The target is ribosome-binding factor A from Bryobacteraceae, and the binder is an antibody Fv facing one of its helices and a nearby loop.

Target sequence: MDPLRTRRVAEKMREELSELIRYESDDPRIHQVEVTEVVVSPDMRQADVLVVLPQKAEERVLALAGLESAKGYLRHQLMQRLELFRMPELRFKSNVGSAQSAPIERLLRRVRRGRPKADPGPLPE

Starting binder: VH: QVQLVQSGAEVKKPGSSVKVSCKASGGTLYKYYTSWVRQAPGQGLEWMGGIVPEYDFTNYAQKFQGRVTITADESTSTAYMELSSLRSEDTAVYYCARSNIFPAYYNGMDVWGQGTMVTVSS VL: QSVLTQPPSVSGAPGQRVTISCTGGNSNTGKRRYVHWYQQLPGAAPKLLIYGNNKRASGVPDRFSGSQSGTSASLAITGLQADDEADYYCQSNKLNSLKAFFGGGTQLTVL

Co-folded model of the target and the binder:
Amino acid sequence: MDPLRTRRVAEKMREELSELIRYESDDPRIHQVEVTEVVVSPDMRQADVLVVLPQKAEERVLALAGLESAKGYLRHQLMQRLELFRMPELRFKSNVGSAQSAPIERLLRRVRRGRPKADPGPLPE
Amino acid sequence: QVQLVQSGAEVKKPGSSVKVSCKASGGTLYKYYTSWVRQAPGQGLEWMGGIVPEYDFTNYAQKFQGRVTITADESTSTAYMELSSLRSEDTAVYYCARSNIFPAYYNGMDVWGQGTMVTVSS
Amino acid sequence: QSVLTQPPSVSGAPGQRVTISCTGGNSNTGKRRYVHWYQQLPGAAPKLLIYGNNKRASGVPDRFSGSQSGTSASLAITGLQADDEADYYCQSNKLNSLKAFFGGGTQLTVL
């Protein structure tokens, strides 16, 4: 695949996901989630969506559950808005930061076990 | 069809601890919210806390903070609730119950264990 | 502080309709709130009847229904049967939380 085109699609996905999550989702659990980056695999089968999650542990669990519940809706909306014939599978990952993200990394690693592959997260708590 | 099977009845002395188990049969606890709910004789239901093993997340009611510990063993599909510093007021039936947190509605506790009677007496 | 208030008891004759209320005080006007309902037969574990305000759990007859309006939720039971004699609990979570809390329960007597 053309790397420049892949990056352009990824940036457009980031923009559309930010709008969908902030303004168009009915799920209050995800309204505070910020999409920082989207990384699309060269074969267009997977899109890693890097997000900033709420600080409180309970709110992070609810946000992750809400993102997983909304995944199909978001994927469908993106396919329509970007006019793609094949829409990559969405994978939500924490935007890795300081060592104080250890609780988030542990939650994200556990979320991966029954799901498609995700990138390495922050340090465990 | 998942079933939650709990450990047997226990008689305890004040000041001791009790650990009740809750095993999922025909299913898993891993991705689910497993709550512990107790009911004193003739009284209503009281939520004590819960666990989501997949997220390594536990939650406790304020009343039990510091006395209750909820854990899970993924290899055996078993959740545990340990209540310490037992008093006579802790005499109750203790239930485990599973709910699915992924739907936006927060599905209710749709699978319950049979209950474990814990009697605290001198 | 979240409190769910239910009447302590209700009664009805066979074939009649009863309604059990579940009121959350002054909480959550205009906010999404999900209420669940449980039946507890004598000597048994609770059983989910209604989830997400108005959705019936699997195997629950359609004579059981749930509704929510403003600060209040209701469980309605039509065509009362002797086997409906039980305790009924509503349950919700704190806003944006997995912390659950139950109403005090309602004892239904079928006369």

The site spans Ala57 to Ser69 on the helix, plus Arg29 in the loop. Binder residues are marked VH or VL and numbered sequentially along each chain; unmarked residues are the target's. All structures and outcomes here are computed, not measured.

## Design 1

VH Tyr55 rests on Val61, VH Phe57 covers Ala57, Glu58 and Val61, and VL Ser97 hydrogen-bonds to Glu58. How does VH Tyr55Leu + VH Phe57Tyr + VL Ser97Pro compare with the parent, the best design so far?

Prediction: Far behind it. No reliable bound structure emerges, so the three swaps cannot be separated.

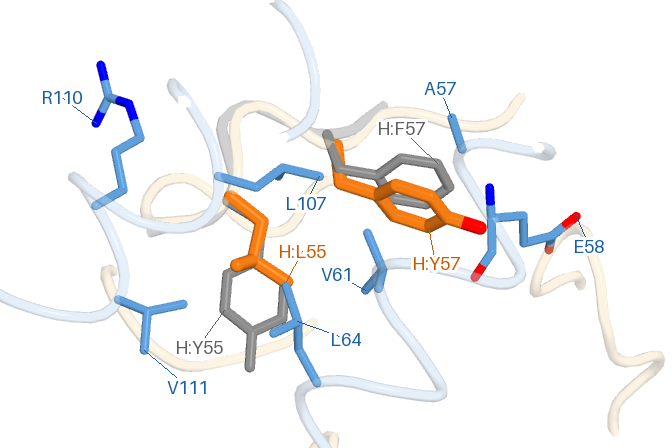
VH Tyr55Leu + VH Phe57Tyr near Val61, with old side chains gray, new ones orange and target residues blue. Only one of the repeated predictions is pictured each time, with dashes for its possible hydrogen bonds; the text follows the consensus of the predictions, so the two can differ.

## Design 2

VL Leu98 lies against Leu62, its backbone bonded to Glu58; VH Tyr30 and VH Pro53 lack stable contacts. Would VH Tyr30Val + VH Pro53Val + VL Leu98Gln compromise the binder's hold?

Prediction: Yes, severely. The binder's placement becomes uncertain, perhaps because polar glutamine suits Leu62 poorly.

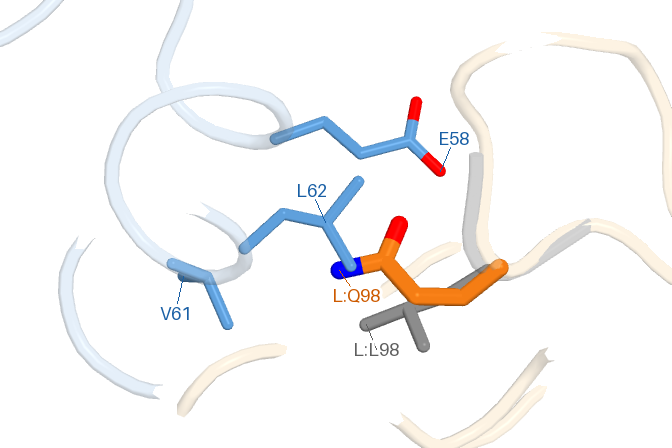
VL Leu98Gln near Glu58 and Leu62.

## Design 3

VH Tyr30His + VL Ser97Gly replaces a noncontacting tyrosine and the serine bonded to Glu58. Does binding drop?

Prediction: Yes, it drops, leaving no dependable pose. Glycine, like proline earlier, lacks serine's hydroxyl, which may matter here.

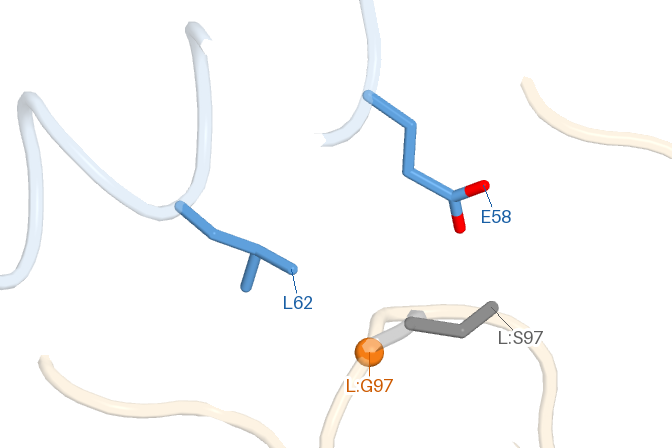
VL Ser97Gly near Glu58 and Leu62.

## Design 4

VH Pro103 grazes Arg29 and Ser69, while VH Glu54 and VL Thr29 have no regular partners. How does VH Glu54Tyr + VH Pro103Ser + VL Thr29Ile stack up against the parent?

Prediction: Ahead of it, becoming the new parent. The binder shifts, VH Tyr54 meets Val111, and the VH Ser103 backbone bonds to Arg29; VL Ile29 stays clear. Either new contact could contribute.

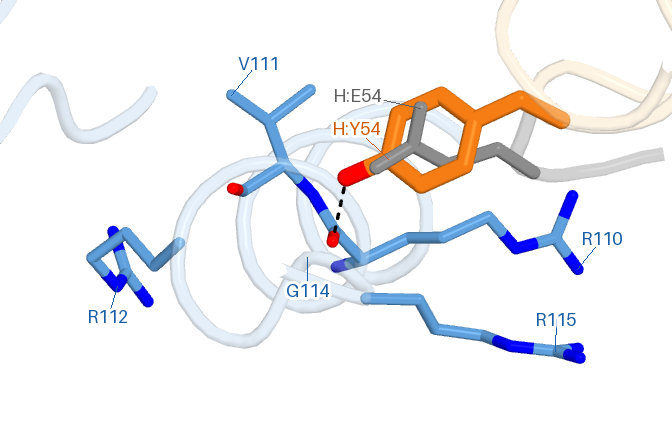
VH Glu54Tyr near Arg110, Val111 and Arg115.

## Design 5

VH Asp56 brushes Arg110, and VL Arg32 leans on Pro28. Would VH Asp56Glu + VL Arg32Asn loosen the hold?

Prediction: Unlikely; it stays about the same, and the parent remains. The longer VH Glu56 forms a salt bridge with Arg110, and VL Asn32 still meets Pro28. Exposed charge pairs often add little, which may apply here.

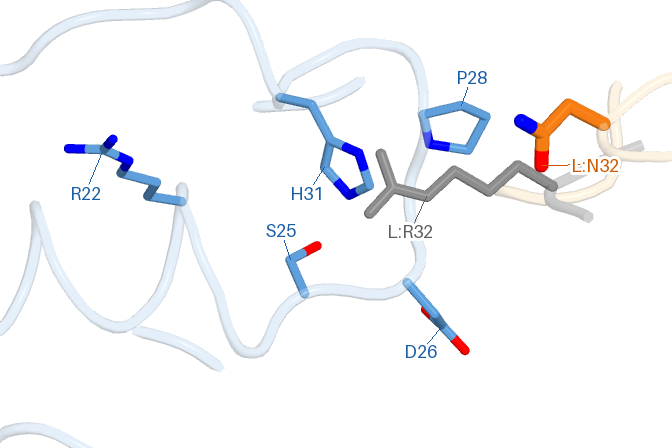
VL Arg32Asn near Asp26 and Pro28.

## Design 6

VH Asn59 hydrogen-bonds to Glu58, the VH Ser103 backbone bonds to Arg29, and framework residue VL Tyr51 skims Glu125. Does binding fall with VH Asn59Ser + VH Ser103Lys + VL Tyr51Trp?

Prediction: No, it holds steady, and the parent stays. The VH Lys103 backbone adds a bond to Ser69, and VH Tyr105 reaches Asp26 and Pro28. However, VH Ser59 loses the Glu58 bond and VH Tyr106 leaves Arg29, so gains and losses plausibly cancel.

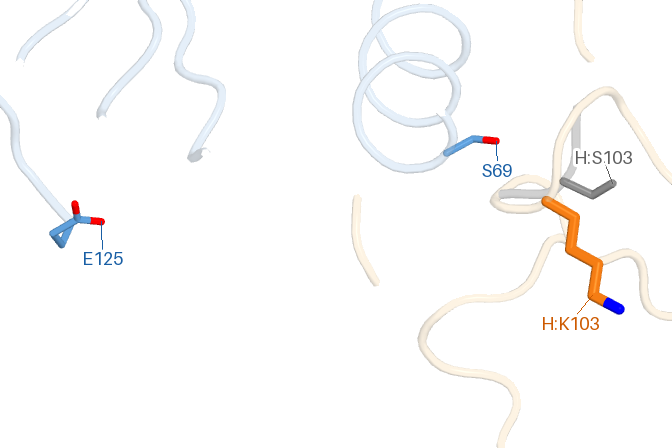
VH Ser103Lys near Ser69 and Glu125.

## Design 7

VH Tyr55 covers Val61 and Leu64, the VH Ile101 backbone bonds to Arg29, and VL Tyr51 grazes Glu125. Where does VH Tyr55Met + VH Ile101Leu + VL Tyr51Ile stand against the parent?

Prediction: Roughly level, so it is not kept. VH Met55 contacts Val61, Leu107 and Val111, while VH Leu101 preserves the backbone bond. Flexible methionine may supply comparable nonpolar packing.

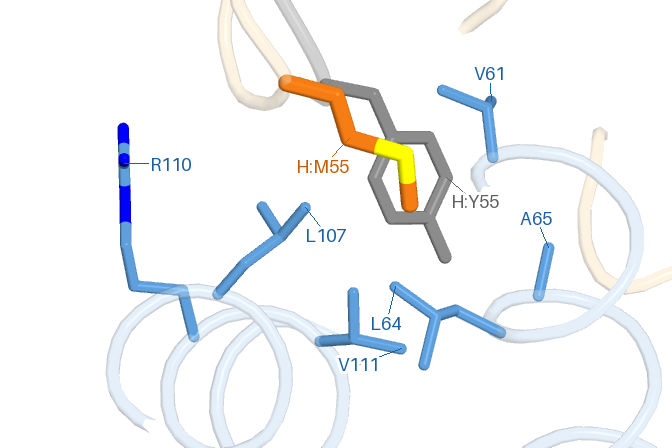
VH Tyr55Met near Val61, Leu107 and Val111.

## Design 8

VL Tyr51Trp + VL Leu98Ala alters a faint contact with Glu125 and the leucine against Leu62. Would the hold suffer?

Prediction: Yes, greatly, and no pose is trustworthy. The tryptophan is tolerated in design 6, so suspicion falls on alanine, probably too short to cover Leu62.

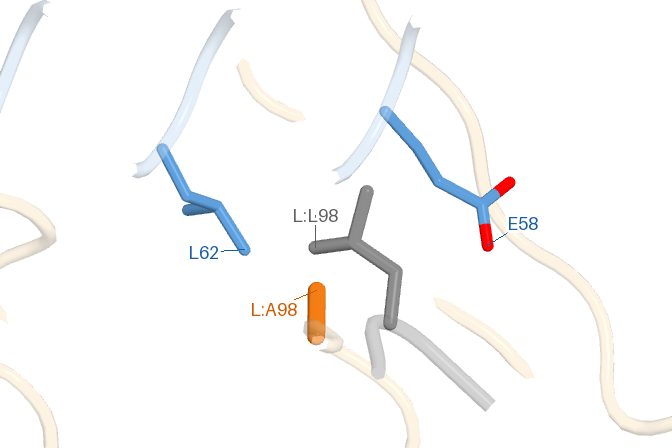
VL Leu98Ala near Glu58 and Leu62.

## Design 9

VH Tyr55 sits on Val61 and Leu64, and VL Arg32 on Pro28. Judge VH Tyr55Ile + VL Arg32Lys: does binding drop?

Prediction: Yes, sharply, with no settled pose. Branched isoleucine, like leucine in design 1, may fit the helix less well than tyrosine or methionine, though neither is tested alone.

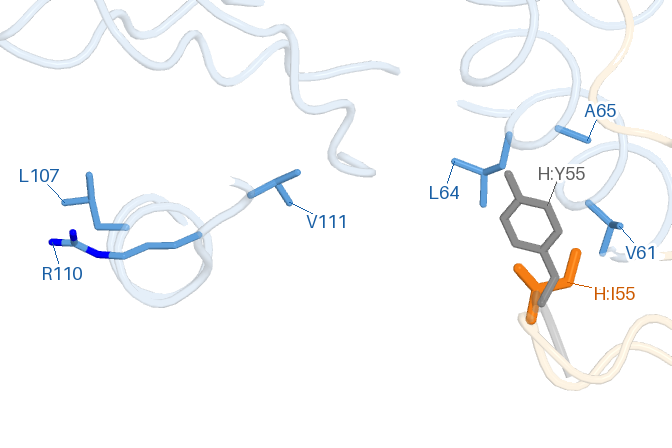
VH Tyr55Ile near Val61 and Leu64.

## Design 10

The VH Ile101 backbone bonds to Arg29, and VL Ser97 bonds to Glu58. How does VH Ile101Leu + VL Ser97Thr fare against the parent?

Prediction: Behind it. VH Leu101 keeps its bond and adds packing with Ala65, but VL Thr97 only brushes Glu58 and Leu62. Threonine's extra methyl may misalign the hydroxyl.

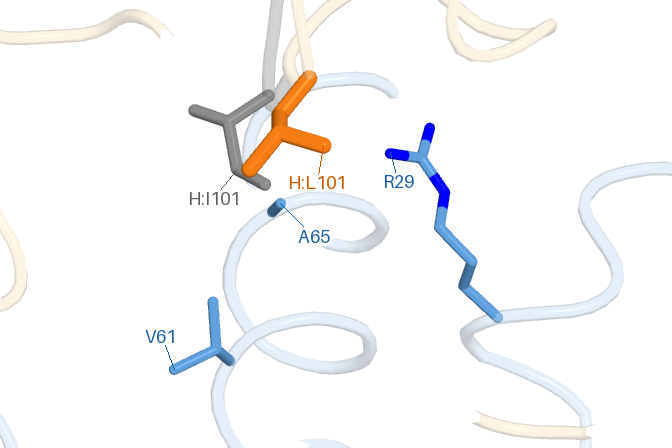
VH Ile101Leu near Arg29 and Ala65.

## Design 11

VH Asp110 has no stable target contact, and VL Tyr51 just reaches Glu125. Would VH Asp110Ile + VL Tyr51Val weaken the hold?

Prediction: Unlikely; it probably tightens, and this becomes the parent. Neither new side chain engages the target, but the binder resettles: VH Tyr55 gains Ala65, VL Leu95 meets Pro28, and VL Asn96 bonds to the Pro28 backbone. The benefit appears indirect.

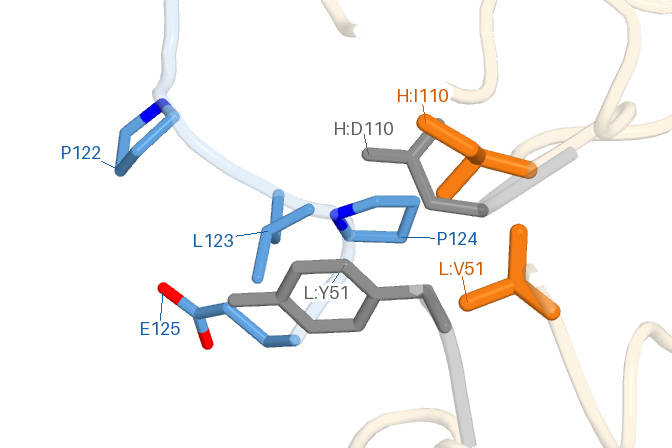
VH Asp110Ile + VL Tyr51Val, shown with Pro124 and Glu125.

## Design 12

VL Arg32 now touches Pro28 and grips Asp26 through a salt bridge and a hydrogen bond; VL Val51 has no partner. Does binding fall with VL Arg32Asn + VL Val51Tyr?

Prediction: Yes, it falls. VL Asn32 retains only Pro28, and VL Asn96 loses its Pro28 bond. The arginine may matter more than in design 5, where it has no salt bridge to lose, although the restored tyrosine could also contribute.

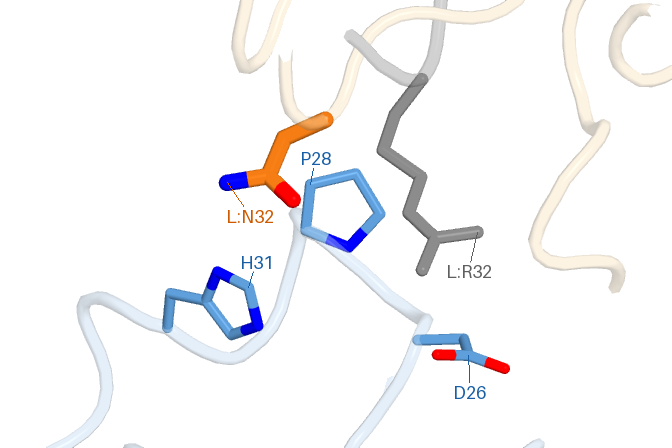
VL Arg32Asn near Asp26, Pro28 and His31.

## Design 13

VL Leu98 contacts Glu58 and Leu62, while VL Val51 stays clear. How does VL Val51Ala + VL Leu98Ala compare with the parent?

Prediction: Far behind it, without a credible pose. Every design replacing this leucine fares badly, suggesting that its nonpolar bulk is an anchor.

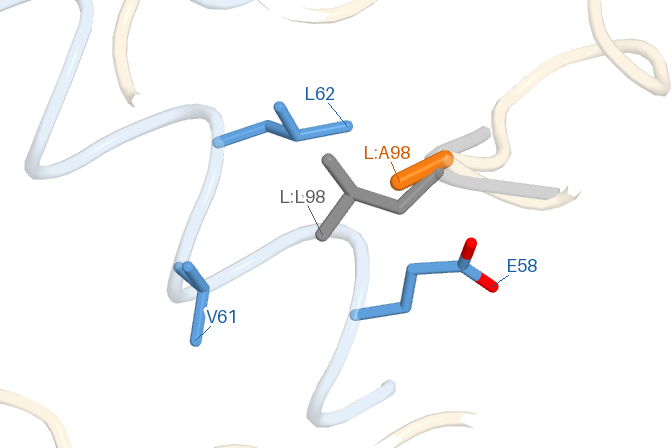
VL Leu98Ala near Glu58, Val61 and Leu62.

## Design 14

Neither VH Lys31 nor VH Asp56 consistently touches the target. Would VH Lys31Gln + VH Asp56Glu compromise the hold?

Prediction: Unlikely; it probably stays the same, and the parent stands. VH Gln31 picks up Pro116, apparently too peripheral to matter, and VH Glu56 finds no partner.

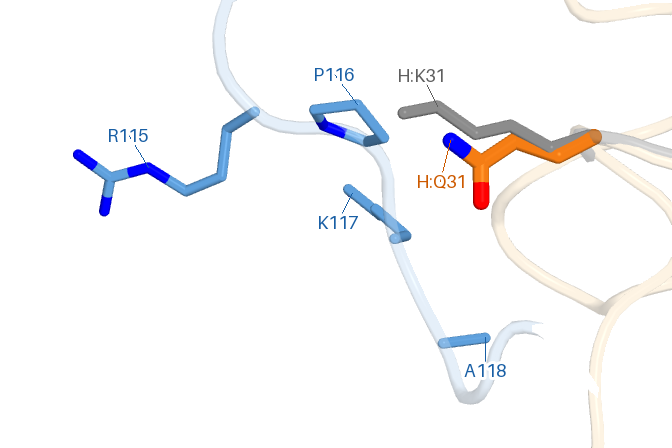
VH Lys31Gln near Arg115 and Pro116.

## Design 15

VH Phe57 covers Ala57, Glu58 and Val61. VH Phe102 lies on Ala65 and Glu68, its backbone bonded to Arg29 and Ser69, and VL Ser58 is free. Does binding drop with VH Phe57Leu + VH Phe102Trp + VL Ser58Asn?

Prediction: Yes, it drops. VH Trp102 and VL Asn58 gain contacts toward the target's C-terminus, but VH Trp102 gives up Arg29 and Ala65, and VH Leu57 keeps only Glu58. Outlying contacts seem a poor trade for central ones.

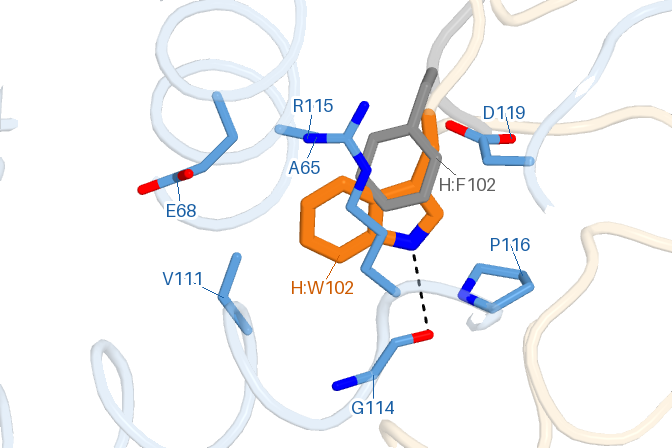
VH Phe102Trp near Glu68, Val111 and Arg115.

## Design 16

VH Ala104 skims Arg29, while VH Tyr106 presses against Arg29 and Leu62. How does VH Ala104Ser + VH Tyr106Leu stack up against the parent?

Prediction: Behind it. VH Ser104 still skims Arg29, but VH Leu106 loses both contacts and VH Ser103 loses its Arg29 bond. Bridging loop and helix probably takes the ring's reach.

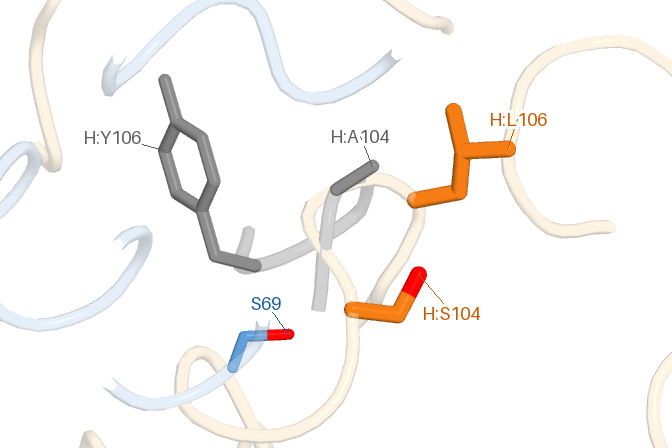
VH Ala104Ser + VH Tyr106Leu, shown with Ser69.

## Design 17

VH Gly108 and VH Ile110 sit in CDR-H3 without lasting target contacts. Would VH Gly108Ala + VH Ile110Asp loosen the hold?

Prediction: Unlikely; it probably tightens, and both swaps are kept. The pose shifts, but neither residue engages the target, so contacts do not explain the gain.

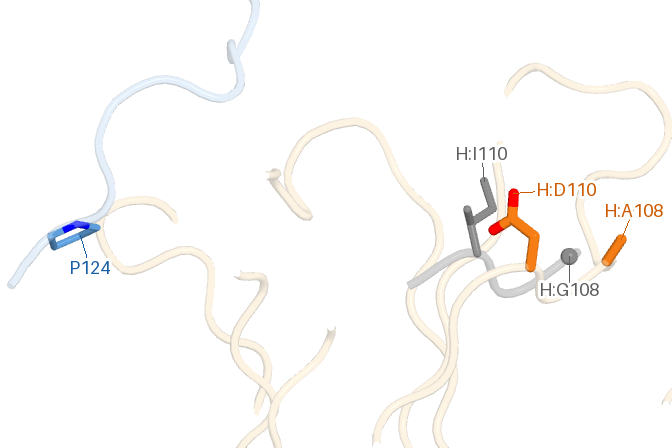
VH Gly108Ala + VH Ile110Asp, shown with Pro124.

## What the target wants

Design 17 is the best overall, predicted to bind far better than the start. It carries VH Glu54Tyr + VH Pro103Ser + VH Gly108Ala + VL Thr29Ile + VL Tyr51Val.

Final binder: VH: QVQLVQSGAEVKKPGSSVKVSCKASGGTLYKYYTSWVRQAPGQGLEWMGGIVPYYDFTNYAQKFQGRVTITADESTSTAYMELSSLRSEDTAVYYCARSNIFSAYYNAMDVWGQGTMVTVSS VL: QSVLTQPPSVSGAPGQRVTISCTGGNSNIGKRRYVHWYQQLPGAAPKLLIVGNNKRASGVPDRFSGSQSGTSASLAITGLQADDEADYYCQSNKLNSLKAFFGGGTQLTVL

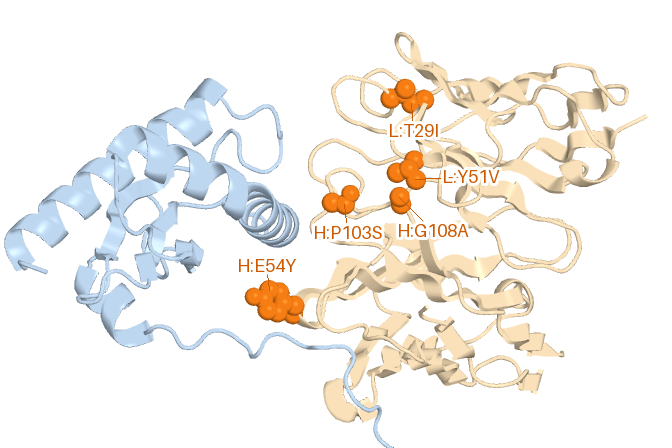
The final complex, with the target pale blue, the binder pale orange and changed side chains as orange spheres.

The predictions favor aromatic rings along the helix: VH Tyr55 and VH Phe57 over Val61, VH Phe102 over Ala65 and Glu68, and VH Tyr106 between Leu62 and Arg29. Leu62 also appears to need the nonpolar bulk of VL Leu98. Glu58 takes polar partners, with hydrogen bonds from VH Asn59 and VL Ser97 and a salt bridge from VL Lys99.

At the target's loop, the models favor backbone bonds from VH Ile101, VH Phe102 and VH Ser103 to Arg29, with VL Leu95 and VL Asn96 at Pro28 and positive VL Arg32 beside Asp26.

They disfavor replacing VL Ser97 or VL Leu98, or trading the helix-facing rings for branched aliphatic side chains, though these lessons all come from combined swaps. The predicted gains arise where those central residues are preserved and positions with little or no target contact are varied.